A tryptophan sits on a strand beside a loop of proline, alanine and histidine, marking the site addressed here on a Rieske domain-containing protein from Ignavibacteria.

Target sequence: MSDSQFFFICNVADLVEGKGKRFIINDCDVAVFRLNEEISVLSNICPHQKAAIIYDGIIEENKIICPAHSWEFNIKTGCYQDGRHGLDSFEVKVQDGKVFAKIFRKEINW

Starting minibinder, 65 residues: SLLRMMRRLIQKSKEYVQRLGVSGRIVREIVRDMERIARKARSKREFLREMRKYRARKYKKEGIP

Here is the predicted structure of the unmutated complex.
């Protein structure tokens, strides 16, 4: 096993309050959100039909509504409204105006 | 607001199906139907539930993922 490392994503200034932005980091398709001075990093792949569209979702309160099929995910945890796992959520670090996240690919080496 | 959220979701839903190459006639049908759902909805929960039900039926009928 190896620990995940933090990867640089973008500058905080690249993010617009209340909107998502798509990045490919460590071969992972991720959606980064800035809301109320908090930054969240989630998988960009909606589990329903695997649409790469979460970054374009509508932020309502603390949830993201996926435009493909109208499912809601918690912006911090990525969970469905009932608490089930939905979108992977990655640990975020902001340092000197730069956004980093522990983005680990889900492939199992074994 | 509820109305603003519904309008934004309908617009993004339109864009989603357009990106998949759905015919203009079918796109117009979908938008019309979603607008009807929006006019009837009394809450965000109700709107989203009805949108998910509609998409499950209509997208399956039209071969939209």

All structures and outcomes here are computed, and none has been confirmed by experiment. Each candidate mutates the incumbent, the best binder so far, whose helices 1 and 3 face the target.

## Candidate 1

Binder Lys12 lies against target Ile58 and Pro67 and forms a salt bridge with Asp56, while binder Tyr59 touches target His69. What follows from mutating lysine 12 to glutamine and tyrosine 59 to phenylalanine?

Prediction: The modelled interaction gets much weaker, and the binder cannot be placed reliably. Losing the salt bridge is a plausible cause, though neither mutation is isolated.

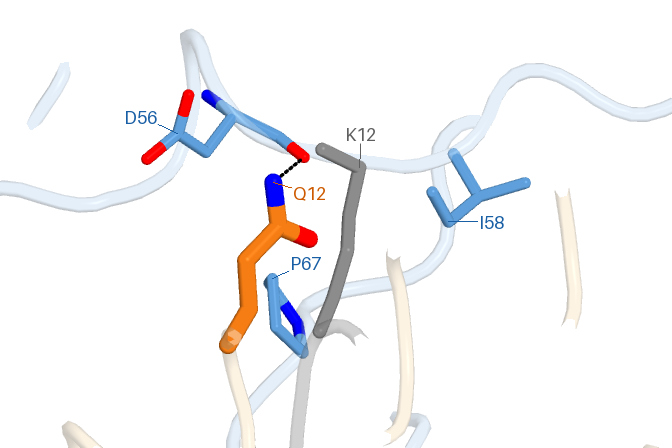
Lysine 12 (gray) to glutamine (orange), with target Asp56, Ile58 and Pro67 in blue. The close-ups each come from a single predicted structure, whose polar contacts are dashed; the text goes by what most predictions agree on, which may be fewer bonds.

## Candidate 2

Binder Tyr16 rests on target Ile53 and Ala68, and binder Leu48 on target Ile65 and Glu72. How do tyrosine 16 to leucine and leucine 48 to methionine fare?

Prediction: The pair is predicted to be deleterious. No dependable arrangement emerges, but both replacements are hydrophobic, which suggests that shape matters too.

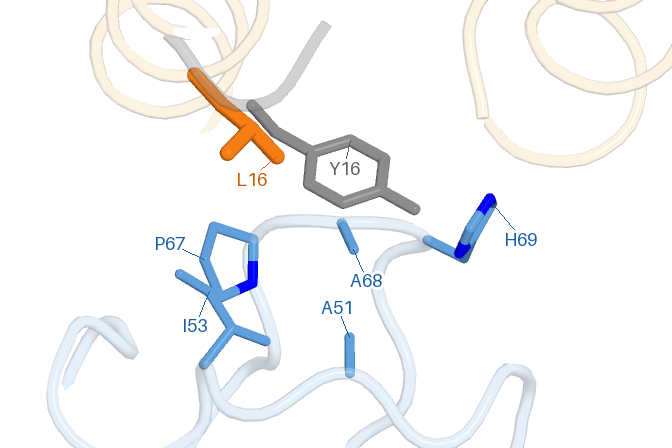
Tyrosine 16 to leucine, near target Ile53 and Ala68.

## Candidate 3

Binder Leu9 sits against target Ile58 and Ile65. Binder Arg52 lies along target Ser70 and Trp71, hydrogen bonding to the serine's backbone. What about leucine 9 to glutamine with arginine 52 to leucine?

Prediction: A far weaker modelled interaction results, with the binder's placement uncertain. Polarity among the isoleucines, the loss of arginine's hydrogen bond, or both could be responsible.

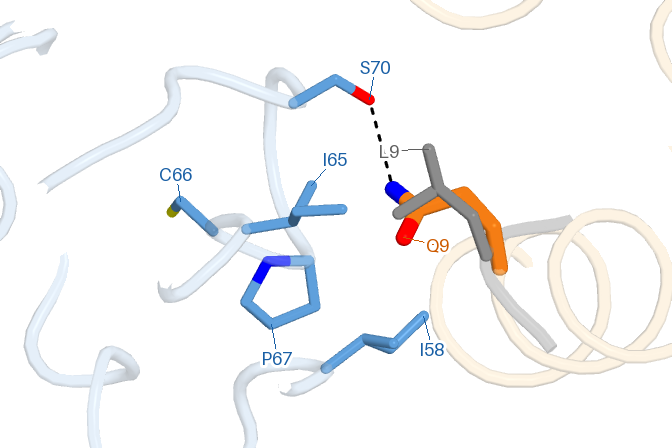
Leucine 9 to glutamine, near target Ile58 and Ile65.

## Candidate 4

Neither binder Val17, in helix 1, nor Arg45, in helix 3, touches the target consistently. Do valine 17 to leucine and arginine 45 to glutamine matter?

Prediction: The modelled interaction gets stronger, and both mutations join the incumbent. Gln45 hydrogen bonds to target Glu72, while Leu17 stays off the interface and might support the fold. Either could contribute.

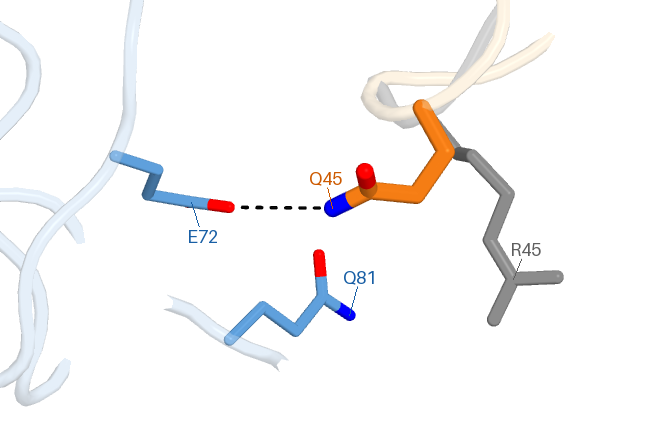
Arginine 45 to glutamine, near target Glu72 and Gln81.

## Candidate 5

In helix 1, binder Ser13 hydrogen bonds to the backbone of target Pro67. What does serine 13 to leucine do?

Prediction: It weakens the modelled interaction. Leu13 only grazes Pro67, and although binder Leu9 now reaches that proline, this apparently cannot repay the lost hydrogen bond.

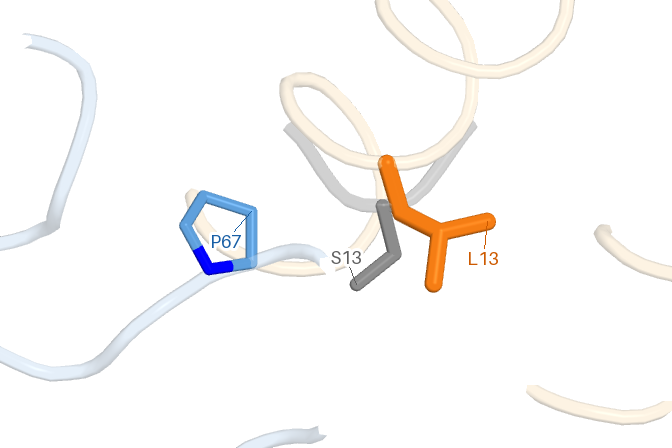
Serine 13 to leucine, near target Pro67.

## Candidate 6

Binder Tyr16 touches target Ile53 and Ala68, whereas binder Glu35, in helix 2, has no lasting target contact. What comes of tyrosine 16 to phenylalanine with glutamate 35 to arginine?

Prediction: The pair is predicted to be beneficial and is carried forward. Phe16 rests on target Ala68, whose backbone gains a hydrogen bond from binder Tyr59. Phenylalanine may suit this nonpolar patch, but the credit cannot be divided.

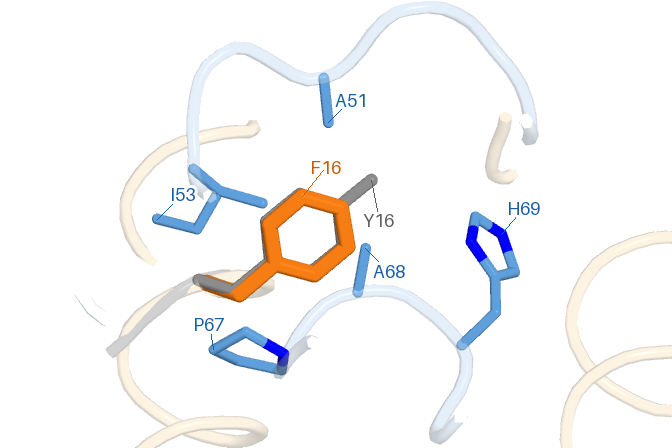
Tyrosine 16 to phenylalanine, near target Ile53 and Ala68.

## Candidate 7

Binder Ser13 offers its hydroxyl to the backbone of target Pro67. How does serine 13 to threonine, which adds a methyl group, compare?

Prediction: The modelled interaction gets much weaker. Thr13 hardly meets Pro67, perhaps because branching keeps its hydroxyl out of position.

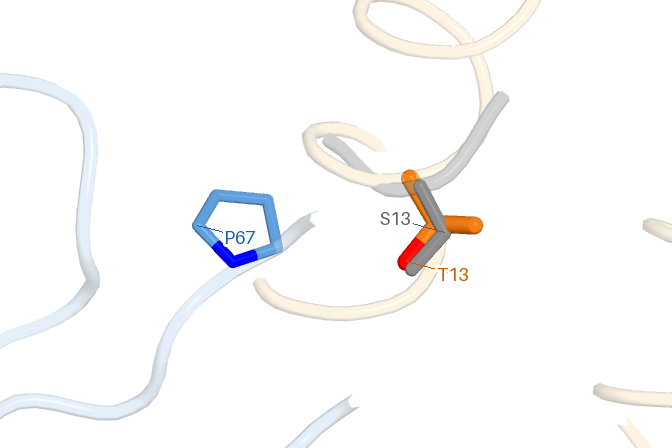
Serine 13 to threonine, near target Pro67.

## Candidate 8

Binder Lys12 pairs with target Asp56, while binder Lys44 touches target Glu60 and pairs with Glu72. What happens with lysine 12 to proline and lysine 44 to arginine?

Prediction: Together they are predicted to be strongly deleterious. Pro12 still touches target Ile58 and Pro67, but gives up the salt bridge and probably strains helix 1. Arg44 keeps the Glu72 pairing but approaches target Lys63, which may repel it.

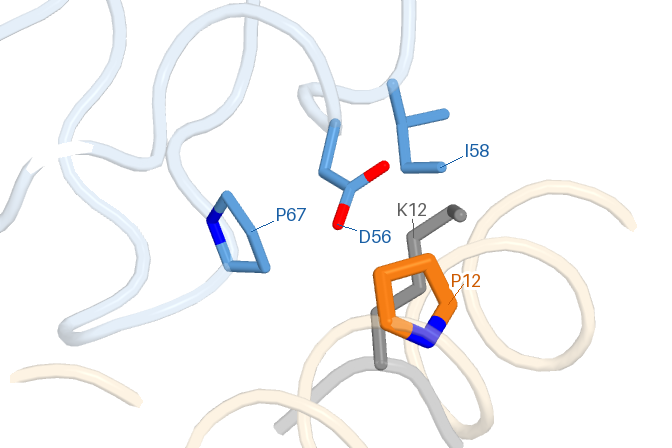
Lysine 12 to proline, near target Asp56, Ile58 and Pro67.

## Candidate 9

From helix 3, binder Leu48 leans on target Ile65 and Glu72. What is the effect of leucine 48 to glutamine?

Prediction: The modelled interaction weakens sharply. Gln48 hydrogen bonds to Glu72 but leaves Ile65, and binder Ser13 and Gln45 lose their hydrogen bonds to the target. Nonpolar cover for Ile65 seems worth more than the new polar contact.

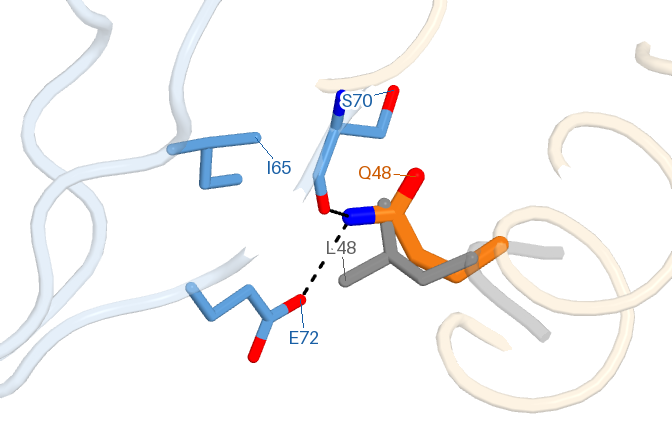
Leucine 48 to glutamine, near target Ile65 and Glu72.

## Candidate 10

Early in helix 1, binder Met5 spans target Glu60 and Ile65. How does methionine 5 to isoleucine fare?

Prediction: It is predicted to be highly deleterious. Ile5 retains Glu60 but misses Ile65, likely because the branched side chain lacks methionine's reach.

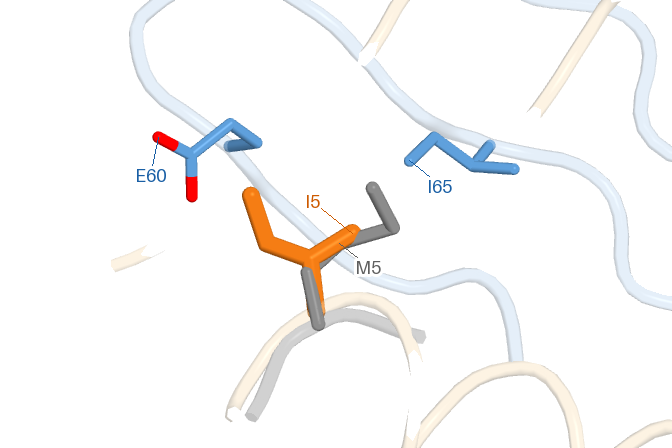
Methionine 5 to isoleucine, near target Glu60 and Ile65.

## Candidate 11

Binder Arg55, in helix 3, lies against target Ala68 and His69 and hydrogen bonds to Ser70 and the backbones of Pro67 and Ala68. What follows from arginine 55 to glutamine?

Prediction: The modelled interaction gets stronger, making this the incumbent. Gln55 keeps the His69 contact and the Ser70 bond but gives up the backbone bonds. The contacts do not readily explain the gain, though binder Leu9 now reaches target Pro67.

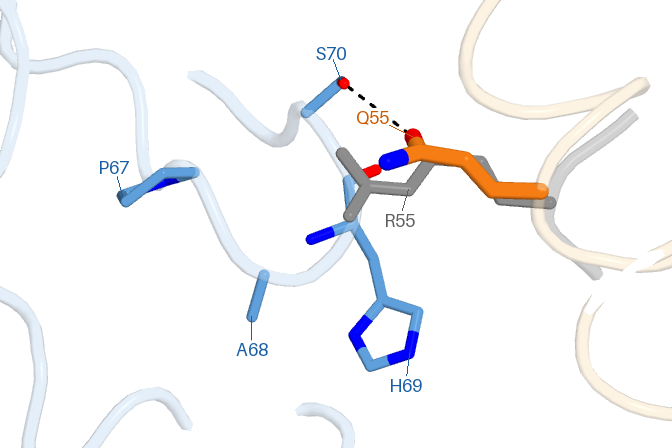
Arginine 55 to glutamine, near target Pro67, Ala68, His69 and Ser70.

## Candidate 12

Binder Gln55 touches target His69 and hydrogen bonds to Ser70. What does glutamine 55 to histidine change?

Prediction: The modelled interaction gets weaker. His55 still meets His69 but loses the Ser70 bond, possibly because a rigid ring cannot aim its polar atoms as the amide does.

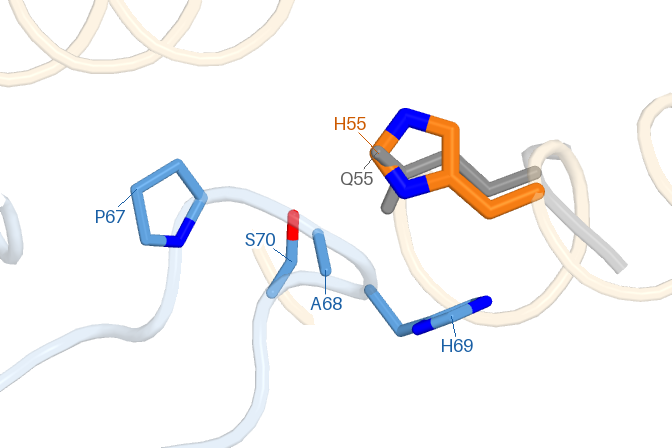
Glutamine 55 to histidine, near target His69 and Ser70.

## Candidate 13

In the incumbent, Phe16 covers target Ala51, Ile53 and Ala68, while Gln45 only brushes target Glu72 and Gln81. What about phenylalanine 16 to tyrosine with glutamine 45 to glutamate?

Prediction: The pair is predicted to be neutral, and the incumbent stays. Tyr16 keeps Ile53 and Ala68, while Glu45 makes no persistent contact. Either ring seems acceptable, unless the mutations offset each other.

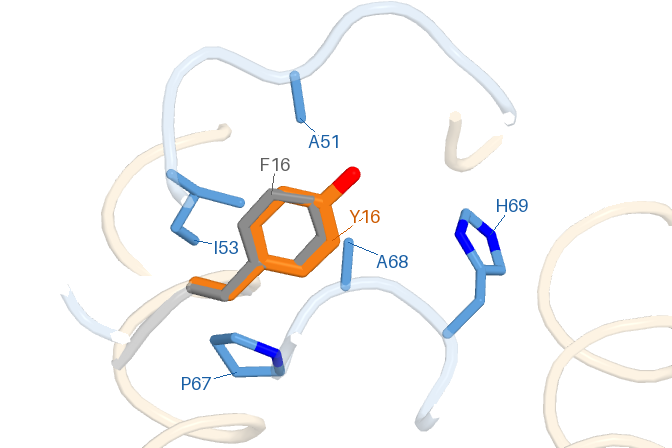
Phenylalanine 16 to tyrosine, near target Ala51, Ile53 and Ala68.

## Candidate 14

Binder Arg8 rests on target Ile58, and binder Gln55 engages target His69 and Ser70. How do arginine 8 to histidine and glutamine 55 to leucine fare?

Prediction: They weaken the modelled interaction. His8 keeps Ile58 and Leu55 keeps His69, but leucine cannot bond to Ser70, and the backbone of binder Pro65 loses its hydrogen bond to His69. These losses may outweigh new contacts between binder Tyr59 and target Ala68.

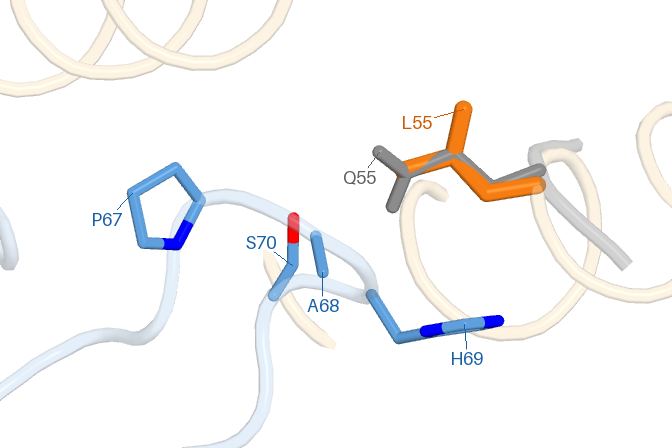
Glutamine 55 to leucine, near target His69 and Ser70.

## Candidate 15

Binder Met5 touches target Glu60 and Ile65, and binder Gln55 meets target His69 and Ser70. What comes of methionine 5 to asparagine with glutamine 55 to phenylalanine?

Prediction: A strongly deleterious effect is predicted. Asn5 touches target Ile58 and hydrogen bonds to Glu60 but leaves Ile65, while Phe55 keeps only His69. Both losses echo earlier candidates, so both may contribute.

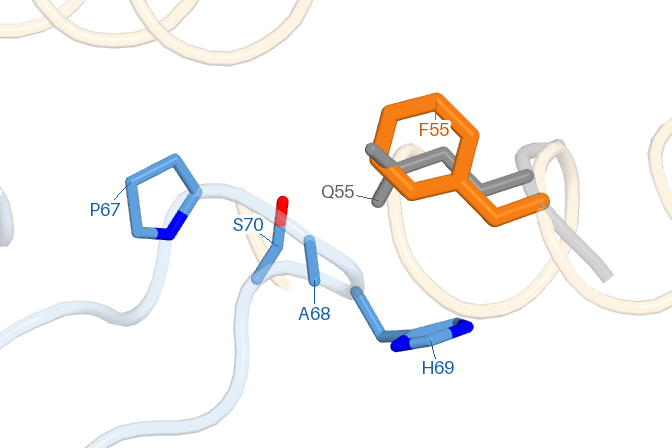
Glutamine 55 to phenylalanine, near target His69 and Ser70.

## Candidate 16

Binder Gln45 skims target Glu72 and Gln81. Does glutamine 45 to histidine make a difference?

Prediction: The modelled interaction is essentially unchanged, and the incumbent stays. His45 just grazes Gln81, as would suit a tolerant position at the rim.

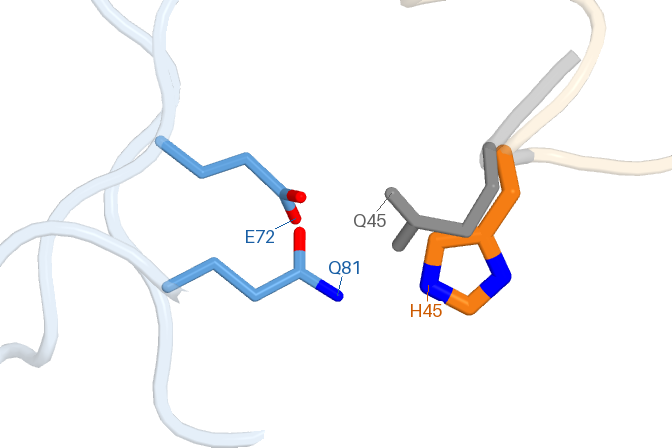
Glutamine 45 to histidine, near target Glu72 and Gln81.

## Candidate 17

Binder Ser13 and Arg52 hydrogen bond to the target backbone at Pro67 and Ser70 respectively, and the arginine also lies against Trp71. What happens with serine 13 to asparagine and arginine 52 to valine?

Prediction: The pair is predicted to be deleterious. Asn13 preserves the Pro67 bond, whereas Val52 touches Ser70 and Trp71 without a hydrogen bond. That points toward position 52, although neither mutation is tested alone.

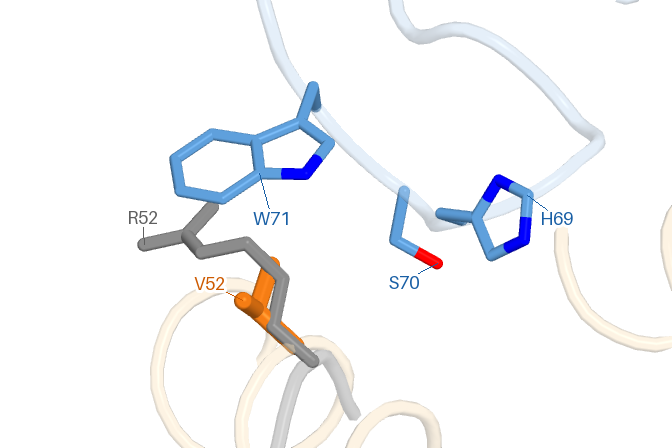
Arginine 52 to valine, near target Ser70 and Trp71.

## What this target wants

The best design overall is candidate 11: SLLRMMRRLIQKSKEFLQRLGVSGRIVREIVRDMRRIARKARSKQEFLREMRKYQARKYKKEGIP

It carries tyrosine 16 to phenylalanine, valine 17 to leucine, glutamate 35 to arginine, arginine 45 to glutamine and arginine 55 to glutamine. Its modelled interaction is far stronger than the starting design's, and its interface is confidently predicted.

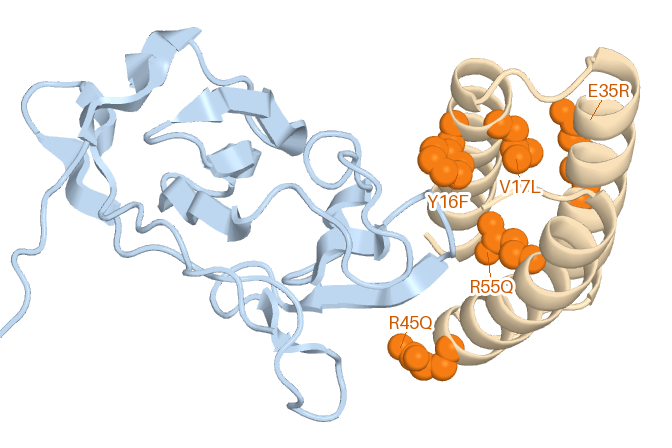
The final complex, with the target pale blue, the binder pale orange and the side chains that differ from the start as orange spheres.

The predictions favor hydrophobic cover for target Ile65 from binder Met5, Leu9 and Leu48, and an aromatic ring at binder position 16 over target Ile53 and Ala68. Positive charges flank this patch, with binder Lys12 and Arg19 pairing with target Asp56, and binder Lys44 with target Glu72, though none is tested alone.

Along the target stretch from Pro67 to Trp71, they favor well-fitted hydrogen bonding groups on the binder: a small serine at 13, a long arginine at 52 and a flexible glutamine at 55. Binder position 45 appears more forgiving. The changes to avoid, on these predictions, are shorter or polar side chains facing target Ile65, threonine or leucine at 13, replacements at 55 that abandon target Ser70, and probably proline or loss of charge at 12.